The target was the putative N-acetyltransferase YhbS from Marinilabilia salmonicolor, possibly a single domain of it, and the binder was a 124-residue nanobody.

Target sequence: MKGKEIKILQAKDADLKHILFVDKTVFGSNEKADLTARIIKDNAAQPVVTFLAFDDQTAVGYAIFANAEVDGWHQSDHVSILAPLAVIPEYKDSQVNKLLIEEGIKKLKQMGTEMVFTFGNPEYYKKFGFVPEAESFGFAPPATLTNESREKWMVQALTLKGLSKNVGSVVCSESMNKPEFWGL

Starting nanobody: EVQLVESGGGLVRAGGSLRLSCAASLRYTDDPFLEVGWFRQDPGKEREFVAAIFWRDGSTSYPDSVKGRFTISKDNARNAVYLQMNNLKPEDTAVYYCAVTESDPDSSGSHFYWGQGTQVTVSS

The predicted pose of the binder on its target:
Amino acid sequence: MKGKEIKILQAKDADLKHILFVDKTVFGSNEKADLTARIIKDNAAQPVVTFLAFDDQTAVGYAIFANAEVDGWHQSDHVSILAPLAVIPEYKDSQVNKLLIEEGIKKLKQMGTEMVFTFGNPEYYKKFGFVPEAESFGFAPPATLTNESREKWMVQALTLKGLSKNVGSVVCSESMNKPEFWGL
Amino acid sequence: EVQLVESGGGLVRAGGSLRLSCAASLRYTDDPFLEVGWFRQDPGKEREFVAAIFWRDGSTSYPDSVKGRFTISKDNARNAVYLQMNNLKPEDTAVYYCAVTESDPDSSGSHFYWGQGTQVTVSS
Repeated sequence: MKGKEIKILQAKDADLKHILFVDKTVFGSNEKADLTARIIKDNAAQPVVTFLAFDDQTAVGYAIFANAEVDGWHQSDHVSILAPLAVIPEYKDSQVNKLLIEEGIKKLKQMGTEMVFTFGNPEYYKKFGFVPEAESFGFAPPATLTNESREKWMVQALTLKGLSKNVGSVVCSESMNKPEFWGL
Repeated sequence: EVQLVESGGGLVRAGGSLRLSCAASLRYTDDPFLEVGWFRQDPGKEREFVAAIFWRDGSTSYPDSVKGRFTISKDNARNAVYLQMNNLKPEDTAVYYCAVTESDPDSSGSHFYWGQGTQVTVSS
């Protein structure tokens, strides 16, 4: 693995090209890149916080944390969804994923976010503090994920209040409510 | 590892008051995300959030079920947190646990620590 000094930056509007480059490299299609661009620009998903990983001048990964709501919660209680998380295959063993997730969670804590959710491989995400089967704690997934394996819908509380049992469906923006966004 | 010791539980009549204490061995007191609080649990039920305070700035949070009746406070010199419970009702009967969330600056994720609990019983 070359370029051991990875830099993590919070993405700005001008950095969208780097996110799309990583998307095309990882997924091989313009359709995923278009979906990613729509979420970043979707007012209903705001605040959206995006981090990019660079090896020198080359974007090698990104993570998007988009705003979501839980039905029945007070509007001042914020939750987020980590999706997508993408890293070019050459960097899978270089801790780029870890750095992206850590910076994102740190930012969410600064913003007062109560909980963060994600969908994916539970064995992978457990090492970053995610707990599988978020629905068993009362947090049903977005509608597009309800037919998926329960263990893939995961949660991490960022505050003590977030550890309370407070049932409700997680509601994401319509941009994220597409099966193709989740790779389904 | 954070050590948490609760005290001050007991038997009280409905409408009465109790004050719980939690002595905590806090380490990262300059961390703006260090949070200390209280949960409660009845036998056979899920743990319920009761109150929390951010150690550095003193901001507090409560669920609606206790807002206006319960007050959390801290004593920086003693590394202690208190829960003042007023106008107690039978439905407040539970084991009350002190809890801490902290982030080690050198690791990822949040860590949560719990005390052994103290019994509060509110009689009719």

The site on the target combined a helical face running from Glu102 to Gln110, a short patch from Lys126 to Gly129, and a stretch of strand, loop and helix from Gln156 to Lys165. Numbering is sequential along each chain and follows no antibody scheme. All structures and outcomes here were computed, and none was tested at the bench.

## Candidate 1: T101A

Predicted affinity after T101A stood far above that of the starting design. This CDR3 position lay against target Leu160 as both threonine and alanine, while binder Phe49 lost contact with target Ser164. The contacts did not explain so large a gain, though a small nonpolar side chain may fit better beside the leucine. The candidate became the baseline.

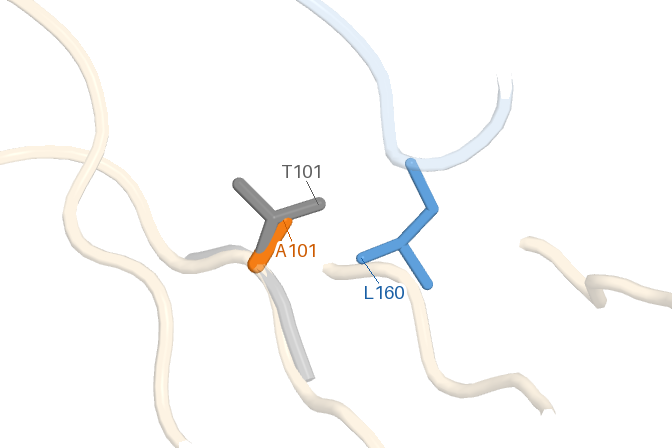
T101A beside target Leu160, with the old side chain in gray, the new one in orange and target residues in blue. Only one of the repeated predictions is pictured each time, with dashes for its possible hydrogen bonds; only those that persist from model to model count as bonds in the text.

## Candidate 2: E35M

Under E35M, interaction with the target was predicted to be strongly disfavoured. Glu35 in CDR1 had rested against target Leu160 and hydrogen-bonded to its backbone. Methionine cannot offer a comparable bond, and the variant could not be placed reliably on the target. Glu35 stayed.

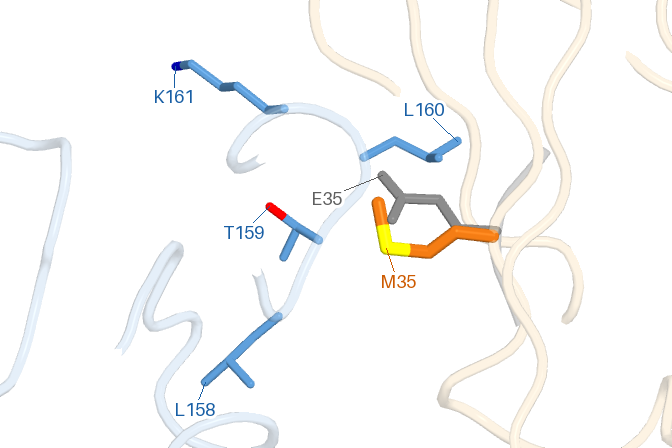
E35M laid onto the baseline pose, near target Leu158, Thr159, Leu160 and Lys161.

## Candidate 3: G109R

Engineered into the baseline, G109R tightened predicted binding. Gly109 in CDR3 had made a backbone hydrogen bond to target Lys109. Arginine instead reached target Phe128 and Gly129 and bonded to the backbone of Lys127, an added foothold that may explain the gain. Binder Ser108 also shifted its packing from target Glu102 to Lys106 and took up a backbone bond to Lys109. The edit was carried forward.

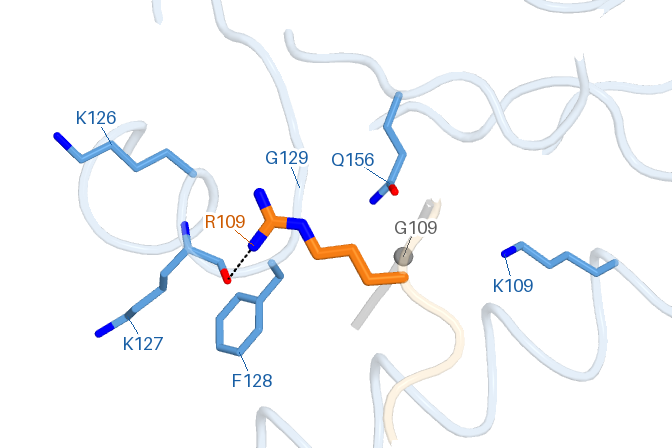
G109R with target Lys109, Lys127, Phe128 and Gly129.

## Candidate 4: E35Q

E35Q was a predicted downgrade to binding. Glutamine kept both the packing on target Leu160 and the bond to its backbone, so the contacts gave no explanation. The missing negative charge may have mattered at this lysine-rich site. The baseline was unchanged.

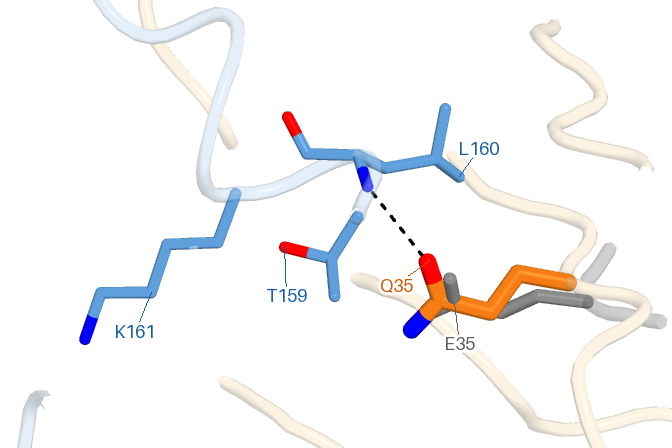
E35Q with target Thr159, Leu160 and Lys161.

## Candidate 5: E35S

For E35S, predicted affinity fell relative to the baseline. Serine only grazed target Leu160 and made no bond to its backbone, probably for lack of reach. Binder Phe33 traded target Gln110 for Leu158, and binder Ser107 and Arg109 lost contact with target Glu102 and Gly129, respectively. The edit was dropped.

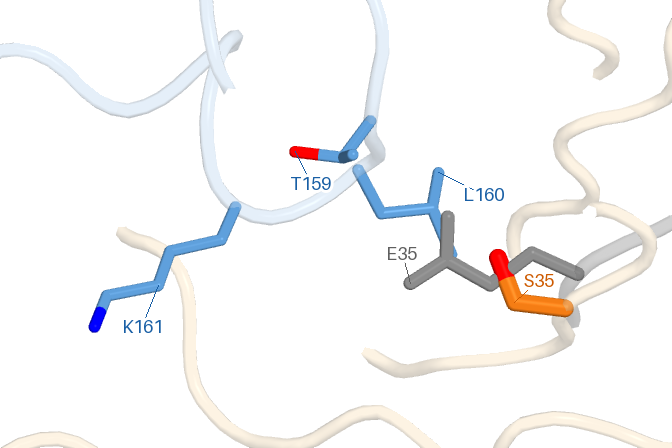
E35S with target Thr159, Leu160 and Lys161.

## Candidate 6: E35Y/V36L/R109Q/S110Q

Computed affinity after E35Y/V36L/R109Q/S110Q stood far below that of the baseline, and no dependable binding geometry emerged. The edits replaced three hydrogen-bonding binder residues, Glu35, Arg109 and Ser110, whose target partners had been Leu160, Lys127 and Lys109. Val36 in CDR1 had hardly met the target. Losing Glu35 was a plausible cause, but no single edit could be blamed, and none was kept.

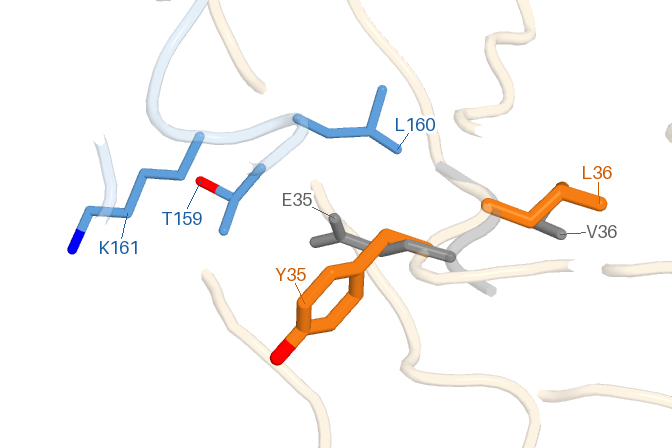
E35Y/V36L laid onto the baseline pose, near target Thr159, Leu160 and Lys161.

## Candidate 7: F112Y

Under F112Y, the modelled interaction was strongly disfavoured. Phe112 in CDR3 had nestled against target Ala157, Leu160 and Leu163. Tyrosine kept the leucines but replaced the Ala157 packing with a hydrogen bond to its backbone. Among other shifts, binder Arg109 lost its links to target Lys127 and Gly129. Accommodating a hydroxyl in this nonpolar patch may have cost more than the new bond returned. Phe112 stayed.

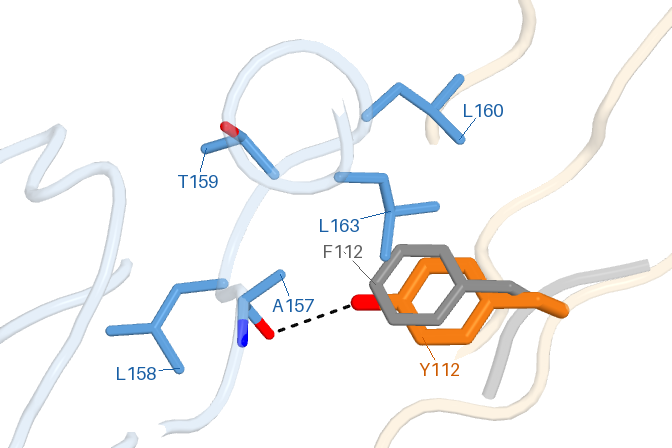
F112Y with target Ala157, Leu160 and Leu163.

## Candidate 8: V36M/S103T/S107T/S110T

Built into the baseline, V36M/S103T/S107T/S110T tightened predicted binding. In CDR3, Thr103 and Thr110 kept the serines' hydrogen bonds to target Lys109, and Thr103 also packed against it. Binder Met36 remained marginal, Thr107 eased away from target Glu102, and Ser108 lost its backbone bond to target Lys109.

Elsewhere, binder Phe33 gained target Lys106, while binder Glu35 and Phe54 gained Thr159. Threonine adds a methyl while keeping the hydroxyl, which may have made the fit snugger, but the credit could not be assigned to one edit. All four entered the baseline.

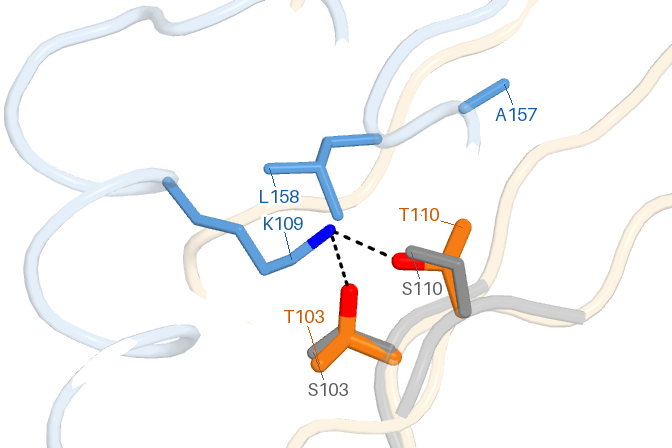
S103T/S110T with target Lys109, Ala157 and Leu158.

## Candidate 9: A101P

A101P was predicted to be a large downgrade. Proline still touched target Leu160, but binder Phe33, Phe54 and Ala99 lost their contacts with target Lys106, Thr159 and Leu160, respectively. Its ring restricts the backbone and removes an amide hydrogen, which may have distorted the base of CDR3. Ala101 was retained.

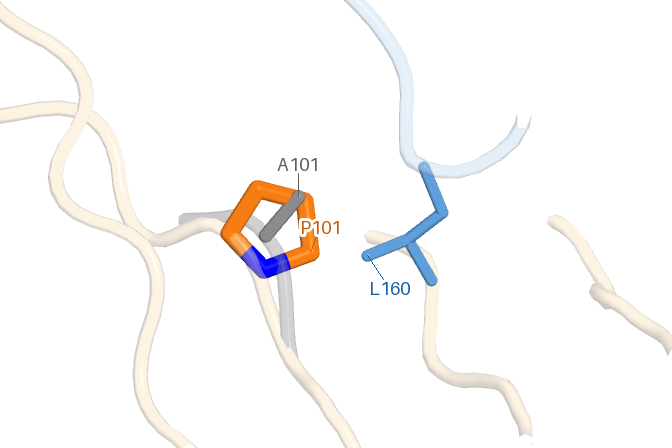
A101P beside target Leu160.

## Candidate 10: D106E

For D106E, predicted affinity stayed about level. Both acidic side chains at this CDR3 position only brushed target Glu102, so the extra length apparently changed little. The baseline kept Asp106.

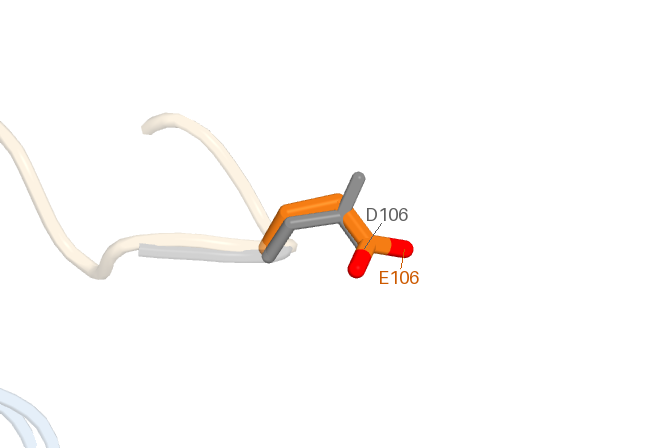
D106E, with no target residue close enough to be drawn.

## Candidate 11: F54Q

Predicted affinity after F54Q stood roughly level with that of the baseline. Phe54 in CDR2 had leaned on target Thr159, whereas glutamine found no lasting partner. That contact therefore seemed to contribute little. The edit was not adopted.

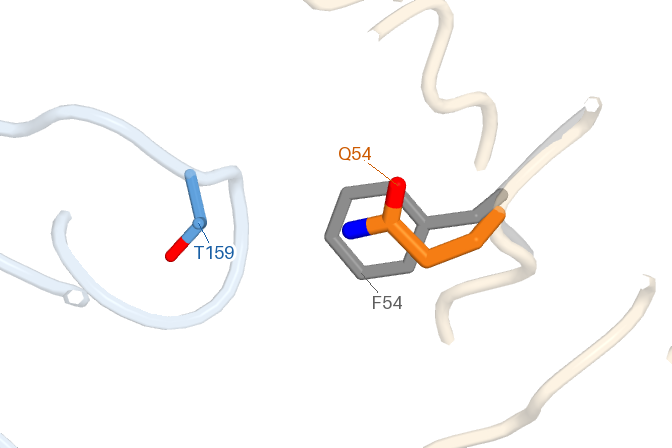
F54Q beside target Thr159.

## Candidate 12: T107F

Under T107F, the computed interaction was disfavoured. Threonine had scarcely reached target Glu102, and phenylalanine packed on target Lys106 instead. Binder Ser108 lost its own Lys106 contact and its bond to the Glu102 backbone, though it now packed on Glu102. Binder Asp106 also came close to that like-charged glutamate. The bulky ring seemed to have rearranged the loop unfavourably, and it was dropped.

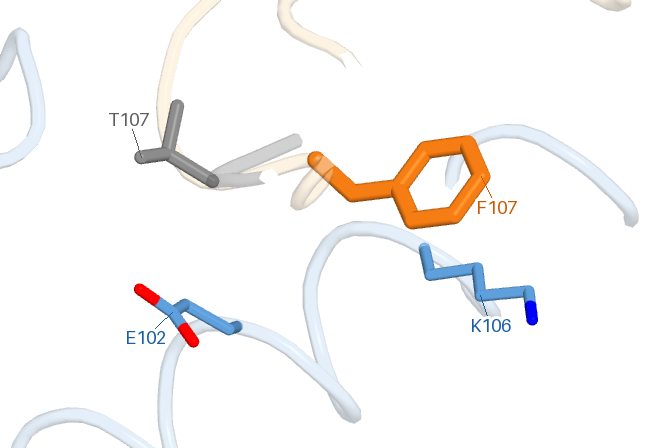
T107F with target Glu102 and Lys106.

## Candidate 13: Y28N/A101H/S108L/T110N

Introduced into the baseline, Y28N/A101H/S108L/T110N loosened predicted binding. Position 28 in CDR1 had no steady target partner before or after, and His101 still met target Leu160. Leu108 kept target Lys106 but lost serine's bond to the Glu102 backbone. Asn110 kept the bond to target Lys109 and added one to the Ala157 backbone. Binder Phe33, Phe54 and Thr103 each lost a packing contact. The edits' effects could not be separated here, and none was kept.

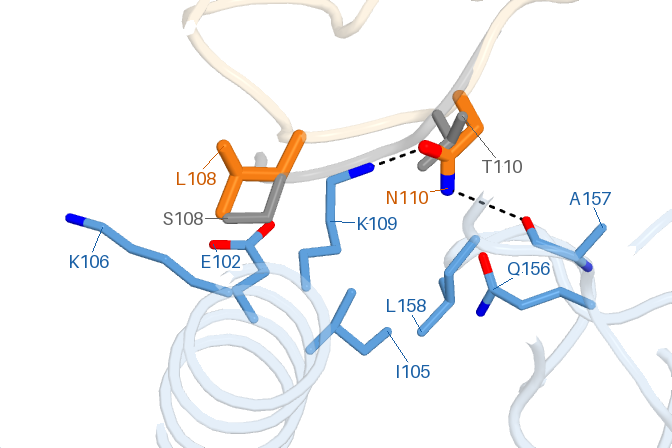
S108L/T110N with target Glu102, Lys106, Lys109 and Ala157.

## Candidate 14: T110N

T110N alone was a predicted downgrade. Asparagine again bonded to target Lys109 and the Ala157 backbone, and it also touched Leu158. However, binder Ser108 exchanged its hold on target Glu102 and Lys106 for a backbone bond to Lys109, and binder Phe112 left target Thr159. The new contacts apparently did not repay the disturbance to their neighbours. Thr110 stayed.

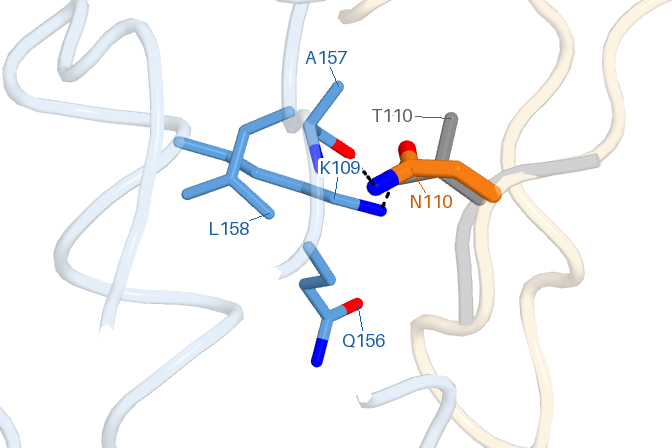
T110N with target Lys109, Ala157 and Leu158.

## Candidate 15: E35I

For E35I, predicted affinity fell sharply. Glu35 had packed on target Thr159 and Leu160 and bonded to the Leu160 backbone. With isoleucine, as with methionine, no trustworthy pose was found, suggesting that nonpolar bulk could not replace the carboxylate. The baseline held.

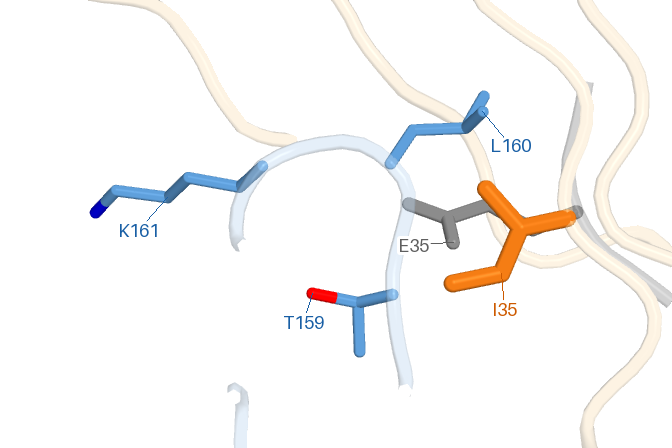
E35I laid onto the baseline pose, near target Thr159, Leu160 and Lys161.

## Candidate 16: T107S

Modelled affinity after T107S stood about level with that of the baseline. Either small residue only skimmed target Glu102, and this reversion suggested that S107T had added little to candidate 8. Thr107 was kept.

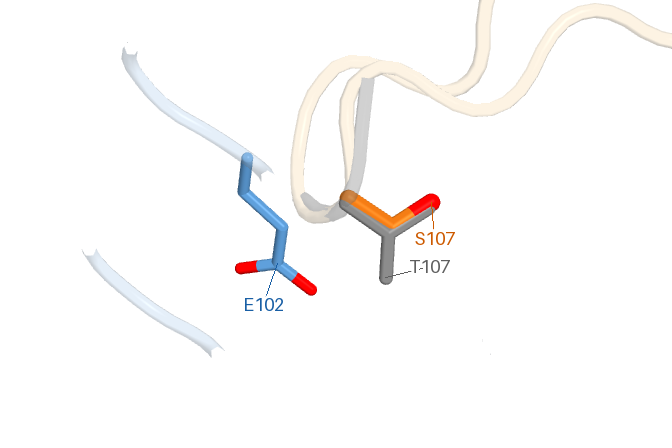
T107S beside target Glu102.

## What the predictions favoured

The best design was candidate 8, carrying V36M/T101A/S103T/S107T/G109R/S110T. Its interface was modelled with confidence, and its predicted binding was far better than that of the start.

Final nanobody: EVQLVESGGGLVRAGGSLRLSCAASLRYTDDPFLEMGWFRQDPGKEREFVAAIFWRDGSTSYPDSVKGRFTISKDNARNAVYLQMNNLKPEDTAVYYCAVAETDPDTSRTHFYWGQGTQVTVSS

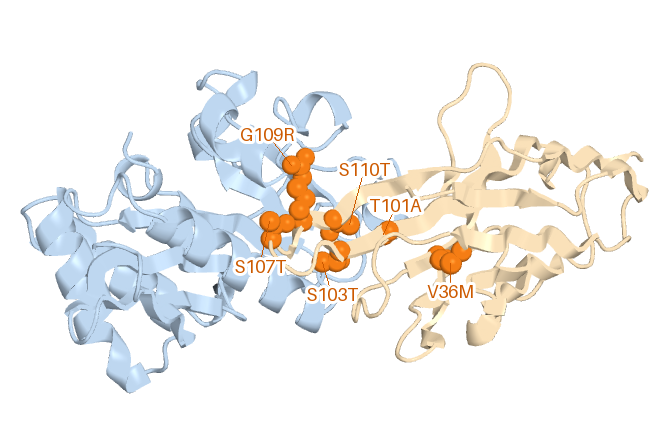
The whole final complex, with the target in pale blue, the binder in pale orange and side chains that differ from the start as orange spheres.

The predictions favoured a nonpolar surround for target Leu160 and Leu163, supplied by binder Phe39, Phe49, Ala52, Ala99, Ala101, Phe112 and Trp114. Of these, only positions 101 and 112 were varied, and they did best with a small alanine and a ring without a hydroxyl. Beside them, Glu35 bonded to the target's Leu160 backbone and outperformed every replacement tried, even glutamine.

On the helical face, the favoured side chains were small and hydroxyl-bearing: binder Thr103 and Thr110 for target Lys109, and Ser108 for the Glu102 backbone. Binder Phe33 covered the same helix, Arg109 reached target Gly129, and framework Glu46 formed a salt bridge with target Lys165. Binder positions 54, 106 and 107 tolerated the changes to glutamine, glutamate and serine, respectively.

The predictions argued against uncharged residues at binder position 35, especially nonpolar ones, and against proline at 101, phenylalanine at 107, asparagine at 110 and tyrosine at 112. A new contact was no sure gain when neighbouring residues lost theirs.